# Mutational analysis of an antibody Fv against the BAZ1A bromodomain

The target was the bromodomain of BAZ1A (UniProt Q9NRL2): GGVHELSAFEQLVVELVRHDDSWPFLKLVSKIQVPDYYDIIKKPIALNIIREKVNKCEYKLASEFIDDIELMFSNCFEYNPRNTSEAKAGTRLQAFFHIQAQKL

The starting Fv comprised a heavy chain (HC) and a light chain (LC), each numbered sequentially: VH: QVQLQESGPGLVKPSQTLSLTCTVSGGSIDSGYSWHWIRQHPGKGLEWIGSIYYSGRTDYNPSLKSLVTISADTSKNQFSLKLSSVTAADTAVYYCARGPYTSDHYYMDVWGQGTTVTVSS VL: DIQMTQSPSSVSASVGDRVTITCKASQSISSYVAWYQQKPGKAPEPLIYDASYLYSGVPSRFSGSGSGTDFTLTISSLQPEDFATYYCQQANSFPLTFGQGTKLEIK

Predicted structure:
């Protein structure tokens, strides 16, 4: 915790949002556009929500922040078959995230 | 930090079912991670047994086929291994482990301490 | 099943030496290799994922490289605490498989 750690969380989220493969993760999946999503995914989360949680100082530990980002990717892989554009984007962004998370 | 601890009997008789439990602390089993069982045979190294995911899906080593069941109890923050019809070949140190859930590749970033199981006839 | 063959099976080296351990996959696994260190009586500890990336807290003297079928773990300047057995693991496909291990002994 502390100001330095919160700045690191903010910086990491910004890097994820700027990445070319962030598009499936920017906002929660629309129930109207994807009606069955919320029948399968019980703990939805997206980058805009994680960023808001950082801004509200809701993460007490780096592990809590990391867990939310990992959940975001895991939901993508659980819902989307391996060969979809969403799953491929998730794989690349998760790899990028794992590199960036070493700075925490 | 997340910690994993194996528990269960250290001695099992041949043909019985081996039951082990991994207790997760410092984190939640229904976080978006993969949860693994790995064993280490005396002098032979490491063998992946299977995995359970936060969603409840499982994958098993084909060499163990229908002998293995991995399950989770989110209310106790535990996941468990059952291996039926054991023989002396199942004598090993059994580890539970965690890793990121991915679409196609799996690494273990946290390991339990391990528990020794001897199958004695 | 993808076989992971490590060499050497054991190596004896002095503090300060450069040590290289290799791992060969029976078919291409891209970069999907992890390395683990196991000290006697202890659980394996993660060192490297995705062939070349160090986990947090792993000393910078450890490095990994490779792609396809041939992978290496290098310790640039061996320290006394590096006495251990090292395992590679392919993470490309199920069943996940490990190399047979390389025992590093320090003179």
């Amino acid at each position: 915790g502390g100001v330095h750690e919160l700045s690191a969380f903010e910086q990491l989220v910004v890097e994820l949002v700027r990445h070319d493969d962030s598009w499936p993760f920017l906002k929660l999946v629309s129930k109207i556009q994807v009606p069955d999503y919320y029948d399968i995914i019980k703990k939805p989360i997206a980058l805009n929500i994680i960023r808001e949680k950082v801004n509200k100082c809701e993460y007490k530990l780096a592990s809590e922040f990391i867990d939310d980002i990992e959940l975001m990717f895991s939901n993508c892989f659980e819902y989307n078959p391996r060969n979809t554009s969403e799953a491929k984007a998730g794989t690349r962004l998760q790899a990028f995230f794992h590199i960036q998370a070493q700075k925490l | 930090q997340v910690q994993l601890q194996e528990s269960g009997p250290g001695l099992v008789k041949p043909s019985q079912t081996l039951s082990l439990t991994c207790t997760v602390s410092g984190g939640s089993i229904d976080s978006g991670y993969s949860w693994h069982w790995i064993r280490q045979h005396p002098g032979k190294g490491l063998e992946w047994i299977g995995s359970i995911y936060y969603s409840g899906r499982t994958d098993y080593n084909p060499s163990l086929k229908s002998l293995v069941t991995i399950s989770a109890d989110t209310s106790k923050n535990q996941f468990s291994l059952k291996l039926s019809s054991v023989t002396a070949a199942d004598t090993a140190v059994y580890y539970c482990a965690r890793g990121p859930y991915t679409s196609d590749h799996y690494y273990m970033d946290v390991w339990g301490q391990g528990t020794t199981v001897t199958v004695s006839s | 099943d993808i076989q992971m063959t490590q060499s050497p099976s054991s190596v004896s080296a002095s503090v300060g030496d450069r040590v290289t351990i290799t791992c060969k996959a029976s078919q291409s696994i891209s970069s999907y290799v992890a390395w683990y260190q196991q000290k006697p009586g202890k659980a394996p500890e993660p060192l490297i994922y995705d062939a070349s990336y160090l986990y947090s807290g792993v000393p910078s003297r450890f490095s990994g490289s490779g792609s396809g079928t041939d992978f290496t773990l290098t310790i640039s300047s061996l320290q006394p605490e590096d006495f251990a057995t090292y395992y590679c693991q392919q993470a490309n496909s199920f069943p996940l498989t490990f190399g047979q291990g390389t025992k590093l002994e320090i003179k």

All structures and binding effects were computed predictions, from which experiments might differ.

## The HC loops around target S74 and T91

The first candidate combined HC S103G, HC H105R and LC D50S, which were predicted to weaken binding. HC S103 had rested against target F77 and hydrogen-bonded to target R82 and T91, whereas glycine only grazed F77. HC R105 gained a hydrogen bond to target T91 but brought its positive charge against target R82. Either the lost bonds or this repulsion could have been responsible. LC position 50 made no stable contact in either form, and the starting design remained the baseline.

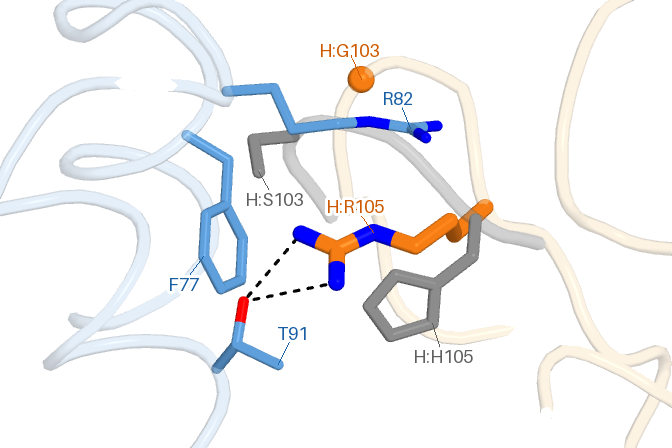
HC S103G and H105R near target F77, R82 and T91, with the old binder overlaid on the new pose, old side chains gray, new ones orange and target residues blue. Dashes in these pictures mark polar contacts in a single prediction; the text counts only contacts that most of the models share.

The predicted effect of HC Y53H, HC Y54H and LC D50S was that binding became slightly stronger. HC H53 formed a new hydrogen bond to target S74, and HC P100 settled against target E70. However, HC H54 only brushed target L71 and S74, giving up the tyrosine's packing and its hydrogen bonds to target S74 and N75. This exchange did not clearly explain the gain. All three mutations entered the baseline.

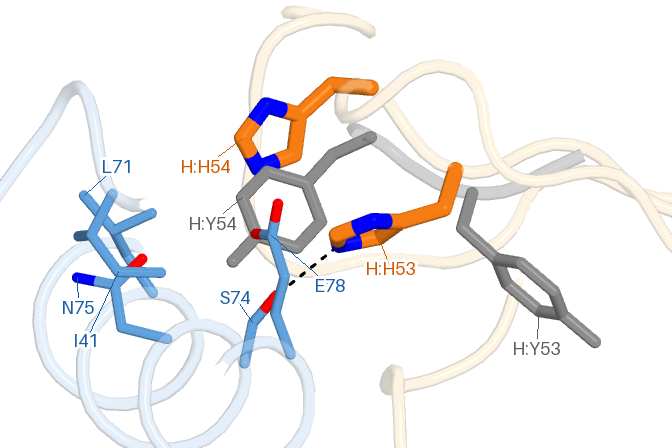
HC Y53H and Y54H with target L71, S74, N75 and E78.

With HC H53Y, HC H54Y and LC Y32W, the Fv was predicted to rank alongside the baseline as a binder. HC Y54 recovered its contacts, and HC S55 and R57 engaged target E78, while the bond from HC position 53 to target S74 disappeared. LC position 32 never engaged the target steadily. The histidine and tyrosine pairs thus seemed nearly equivalent, and the baseline stood.

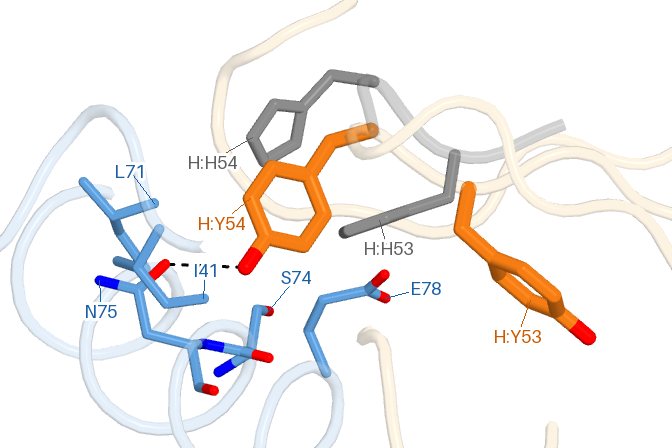
HC H53Y and H54Y beside target L71, S74, N75 and E78.

What HC H53Y, H54Y and H105Q did to predicted binding was weaken it. The tyrosines behaved much as before, but HC Q105 lost the histidine's light contact with target T91 and Q94. Both candidates that replaced HC H105 had fared worse, suggesting that its ring suited this site, although neither isolated the mutation.

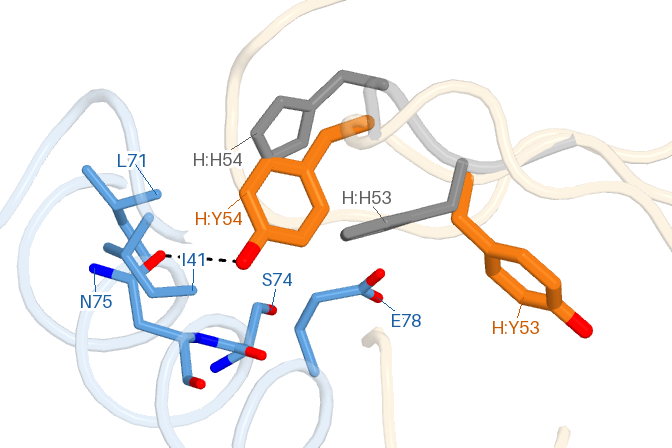
HC H53Y and H54Y facing target I41, L71, S74, N75 and E78.

The expected effect of HC H53Y, H54Y and T102Y was much weaker binding. HC T102 had lain at the edge of target F77 and Q94, whereas HC Y102 pressed against target Q94 and H98 and hydrogen-bonded to the latter. These added contacts did not explain the decline. One possibility was that the bulky ring strained CDR-H3.

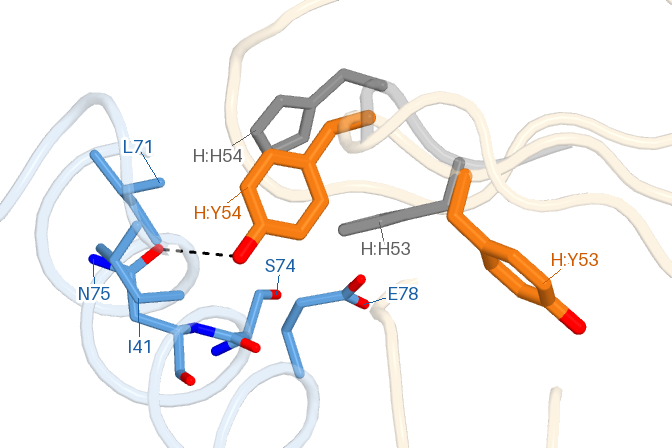
HC H53Y and H54Y near target L71, S74, N75 and E78.

With HC H53Y, HC H54Y and LC S50W, the Fv was expected to fall below the baseline as a binder. The tryptophan reached target A95, which serine had not, while the other contact changes matched those of the candidate carrying LC Y32W. That comparison suggested that an indole fitted poorly at LC position 50. The histidine pair therefore remained in the baseline.

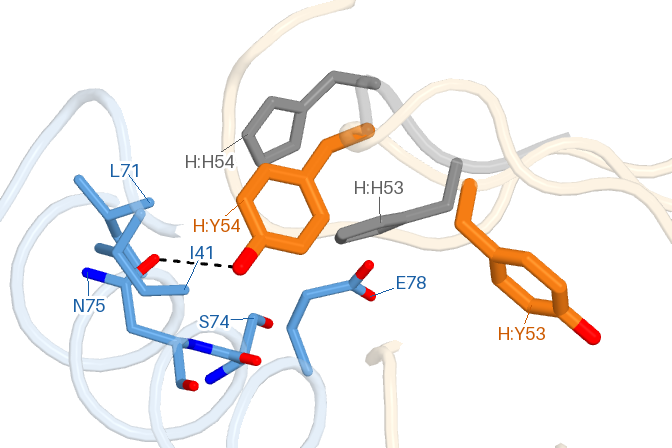
HC H53Y and H54Y alongside target L71, S74, N75 and E78.

## CDR-H1 and CDR-H2 along the target helix from D67 to E78

Together, HC S31Y, S34T, H53Y, H54Y and D59S were predicted to strengthen binding. HC S31 had lacked a stable partner, but tyrosine lay across target K43, D67, D68 and L71 and hydrogen-bonded to D68. An aromatic ring with a polar tip plausibly suited this mixed aliphatic and charged surface. HC Y54 regained its network, and HC S55, R57 and Y101 made polar contacts with target E78. HC T34, Y53 and S59 had no lasting contacts.

Since restoring the tyrosine pair had not helped earlier candidates, HC Y31 was the most plausible contributor, though it was never tested alone. All five mutations were carried forward.

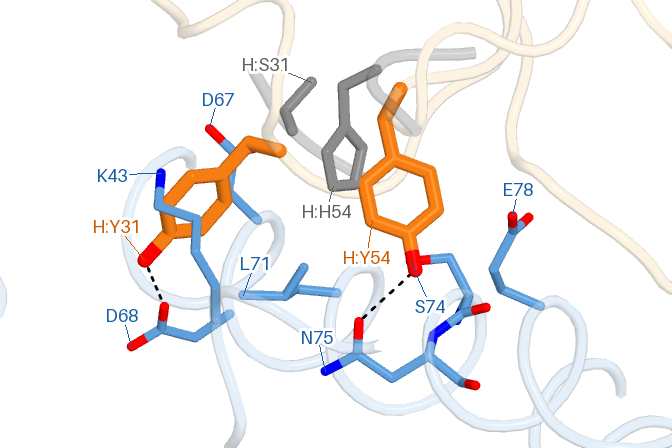
HC S31Y and H54Y with target K43, D67, D68, L71, S74, N75 and E78.

The computed effect of HC S59D and LC V33L was that binding became neither stronger nor weaker. Neither position engaged the target steadily before or after, consistent with this outcome, and the baseline was retained.

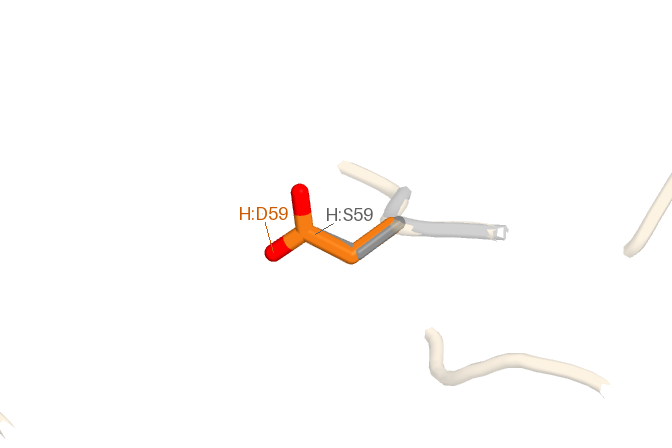
HC S59D, with no target residue close enough to be drawn.

With HC Y54R and D104E, the Fv was predicted to rank far below the baseline as a binder. HC R54 hydrogen-bonded to target S74 and N75 and formed a salt bridge with target E78, but the ring's packing against target L71, S74 and E78 vanished. HC S55 and R57 also lost their bonds to target E78, so the arginine may merely have displaced existing partners. HC E104 stayed peripheral, near target R82 and T91, although its share of the loss could not be separated.

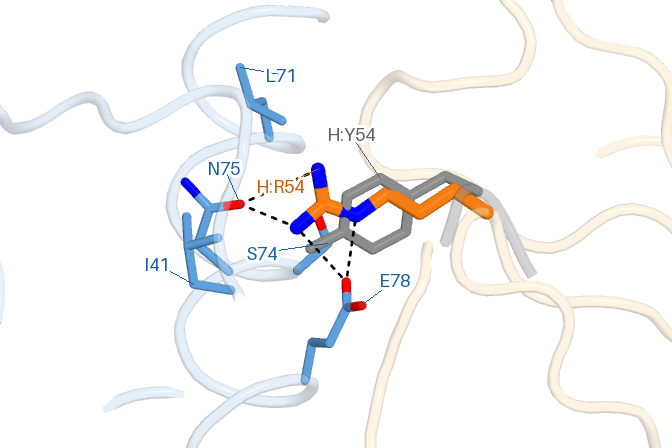
HC Y54R among target I41, L71, S74, N75 and E78.

## CDR-H3 at target F77, and CDR-L2

What HC S103T and LC S50Y did to modelled binding was strengthen it slightly. Threonine preserved a small hydroxyl side chain and, like serine, lay against target F77 and hydrogen-bonded to target T91. LC Y50 found no stable partner, and LC Y49 lost its hydrogen bond to target Q102. The contacts left the gain unexplained, but both mutations joined the baseline.

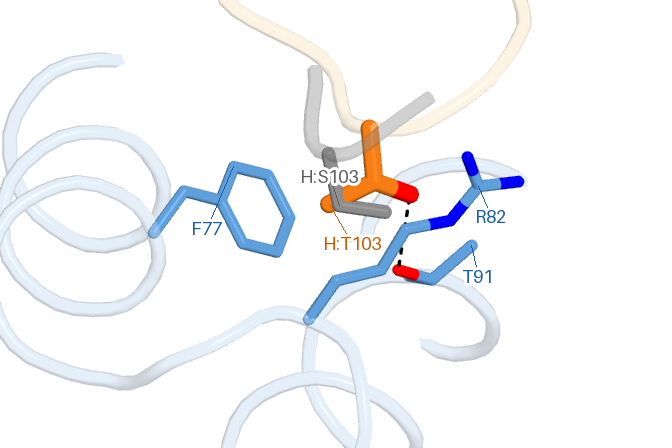
HC S103T beside target F77, R82 and T91.

The expected effect of HC S59D and T103S was essentially unchanged binding. HC S103 still touched target F77, though here without the bond to target T91, and HC D59 made no stable contact. Elsewhere, LC Y50 reached target A95 while HC Y31 lost its packing with target K43. The threonine methyl group therefore seemed to matter little, and neither mutation was kept.

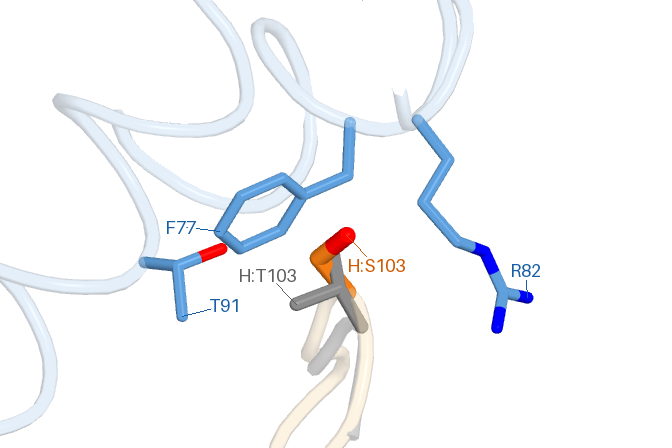
HC T103S with target F77, R82 and T91.

## CDR-H1 and the rim of the interface

With HC G27H alone, the Fv was predicted to rank below the baseline as a binder. Unlike glycine, the histidine touched and hydrogen-bonded to target D67, but HC Y31 lost its bond to target D68 and its packing against target K43. The new contact may have come at the cost of a loop conformation that glycine allowed.

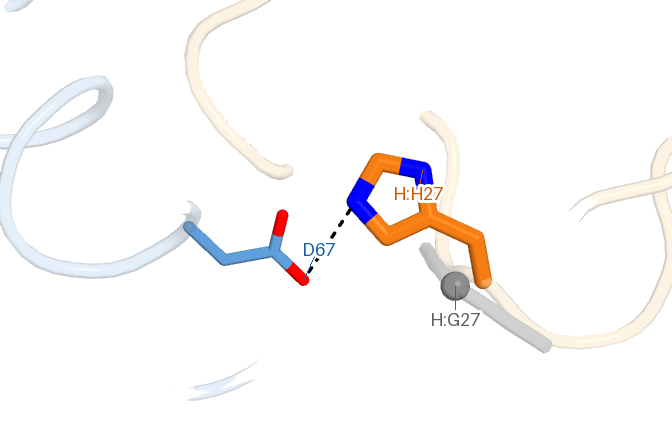
HC G27H next to target D67.

HC S59E, also made alone, was predicted to weaken binding. Neither side chain held a target contact, yet HC R57 lost its salt bridge to target E78 and approached the similarly charged target R82. HC Y101 also lost its bond to target E78. Because aspartate had appeared tolerable here, charge alone was an unlikely cause; the longer glutamate may have diverted HC R57.

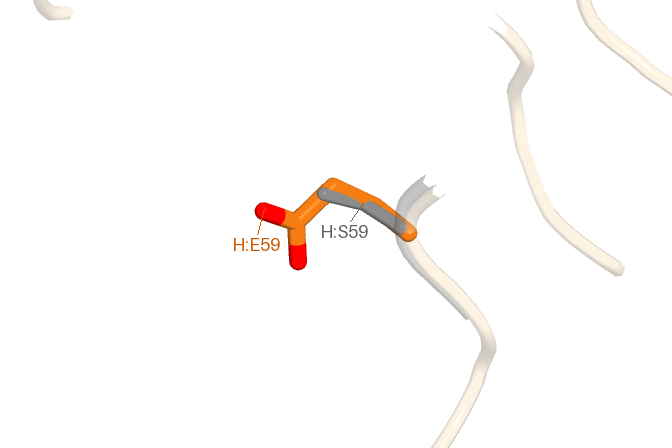
HC S59E, with no target residue within drawing range.

The predicted effect of HC G32T and LC S56I was much weaker binding. The complex could not be modelled reliably, so the new contacts were unknown. The backbone of HC G32 had hydrogen-bonded to target S74, whereas LC S56 had no stable partner. A branched side chain may have obstructed that close approach, although the two mutations were not separated. Neither was retained.

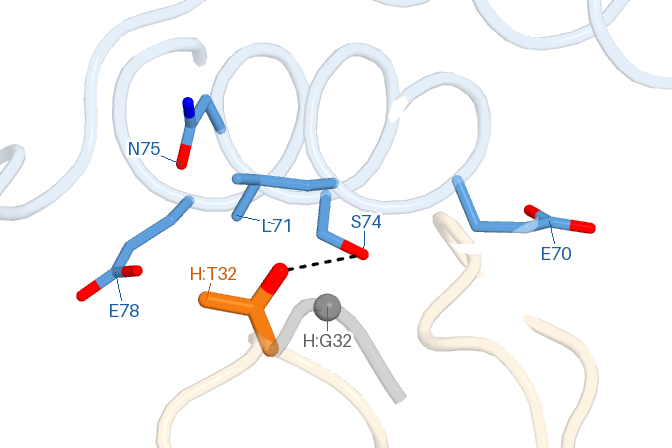
HC G32T with target E70, L71, S74, N75 and E78.

## The interface as a whole

The best design arose from the candidate combining HC S103T and LC S50Y, and was predicted to bind far better than the starting Fv. Relative to that start, it carried HC S31Y, S34T, D59S and S103T, together with LC D50Y: VH: QVQLQESGPGLVKPSQTLSLTCTVSGGSIDYGYTWHWIRQHPGKGLEWIGSIYYSGRTSYNPSLKSLVTISADTSKNQFSLKLSSVTAADTAVYYCARGPYTTDHYYMDVWGQGTTVTVSS VL: DIQMTQSPSSVSASVGDRVTITCKASQSISSYVAWYQQKPGKAPEPLIYYASYLYSGVPSRFSGSGSGTDFTLTISSLQPEDFATYYCQQANSFPLTFGQGTKLEIK

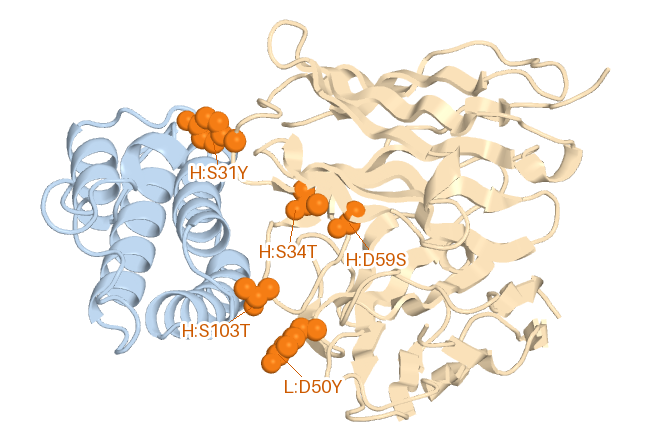
The whole final complex, with the target pale blue, the binder pale orange and side chains differing from the start as orange spheres.

Along the target helix from D67 to E78, the predictions favored tyrosines that both packed and hydrogen-bonded, at HC positions 31, 33, 54 and 101, although paired histidines at HC 53 and 54 served comparably. Complementary charges flanked them, with HC D30 meeting target K43 and HC R57, beside the hydroxyl of HC S55, meeting target E78. Serine or threonine at HC 103 suited target F77 and T91. HC P100, the rings of LC Y49 and Y53, and the backbone of LC L54 covered target H98, I99 and Q102.

The predictions also favored keeping glycine at HC 27 and avoiding glutamate at HC 59. Combined mutations argued, less directly, for keeping HC G32 and H105 and for avoiding arginine at HC 54, tyrosine at HC 102, glycine at HC 103 and tryptophan at LC 50. A new contact was not sufficient to improve predicted binding, and had to be weighed against the contacts it displaced.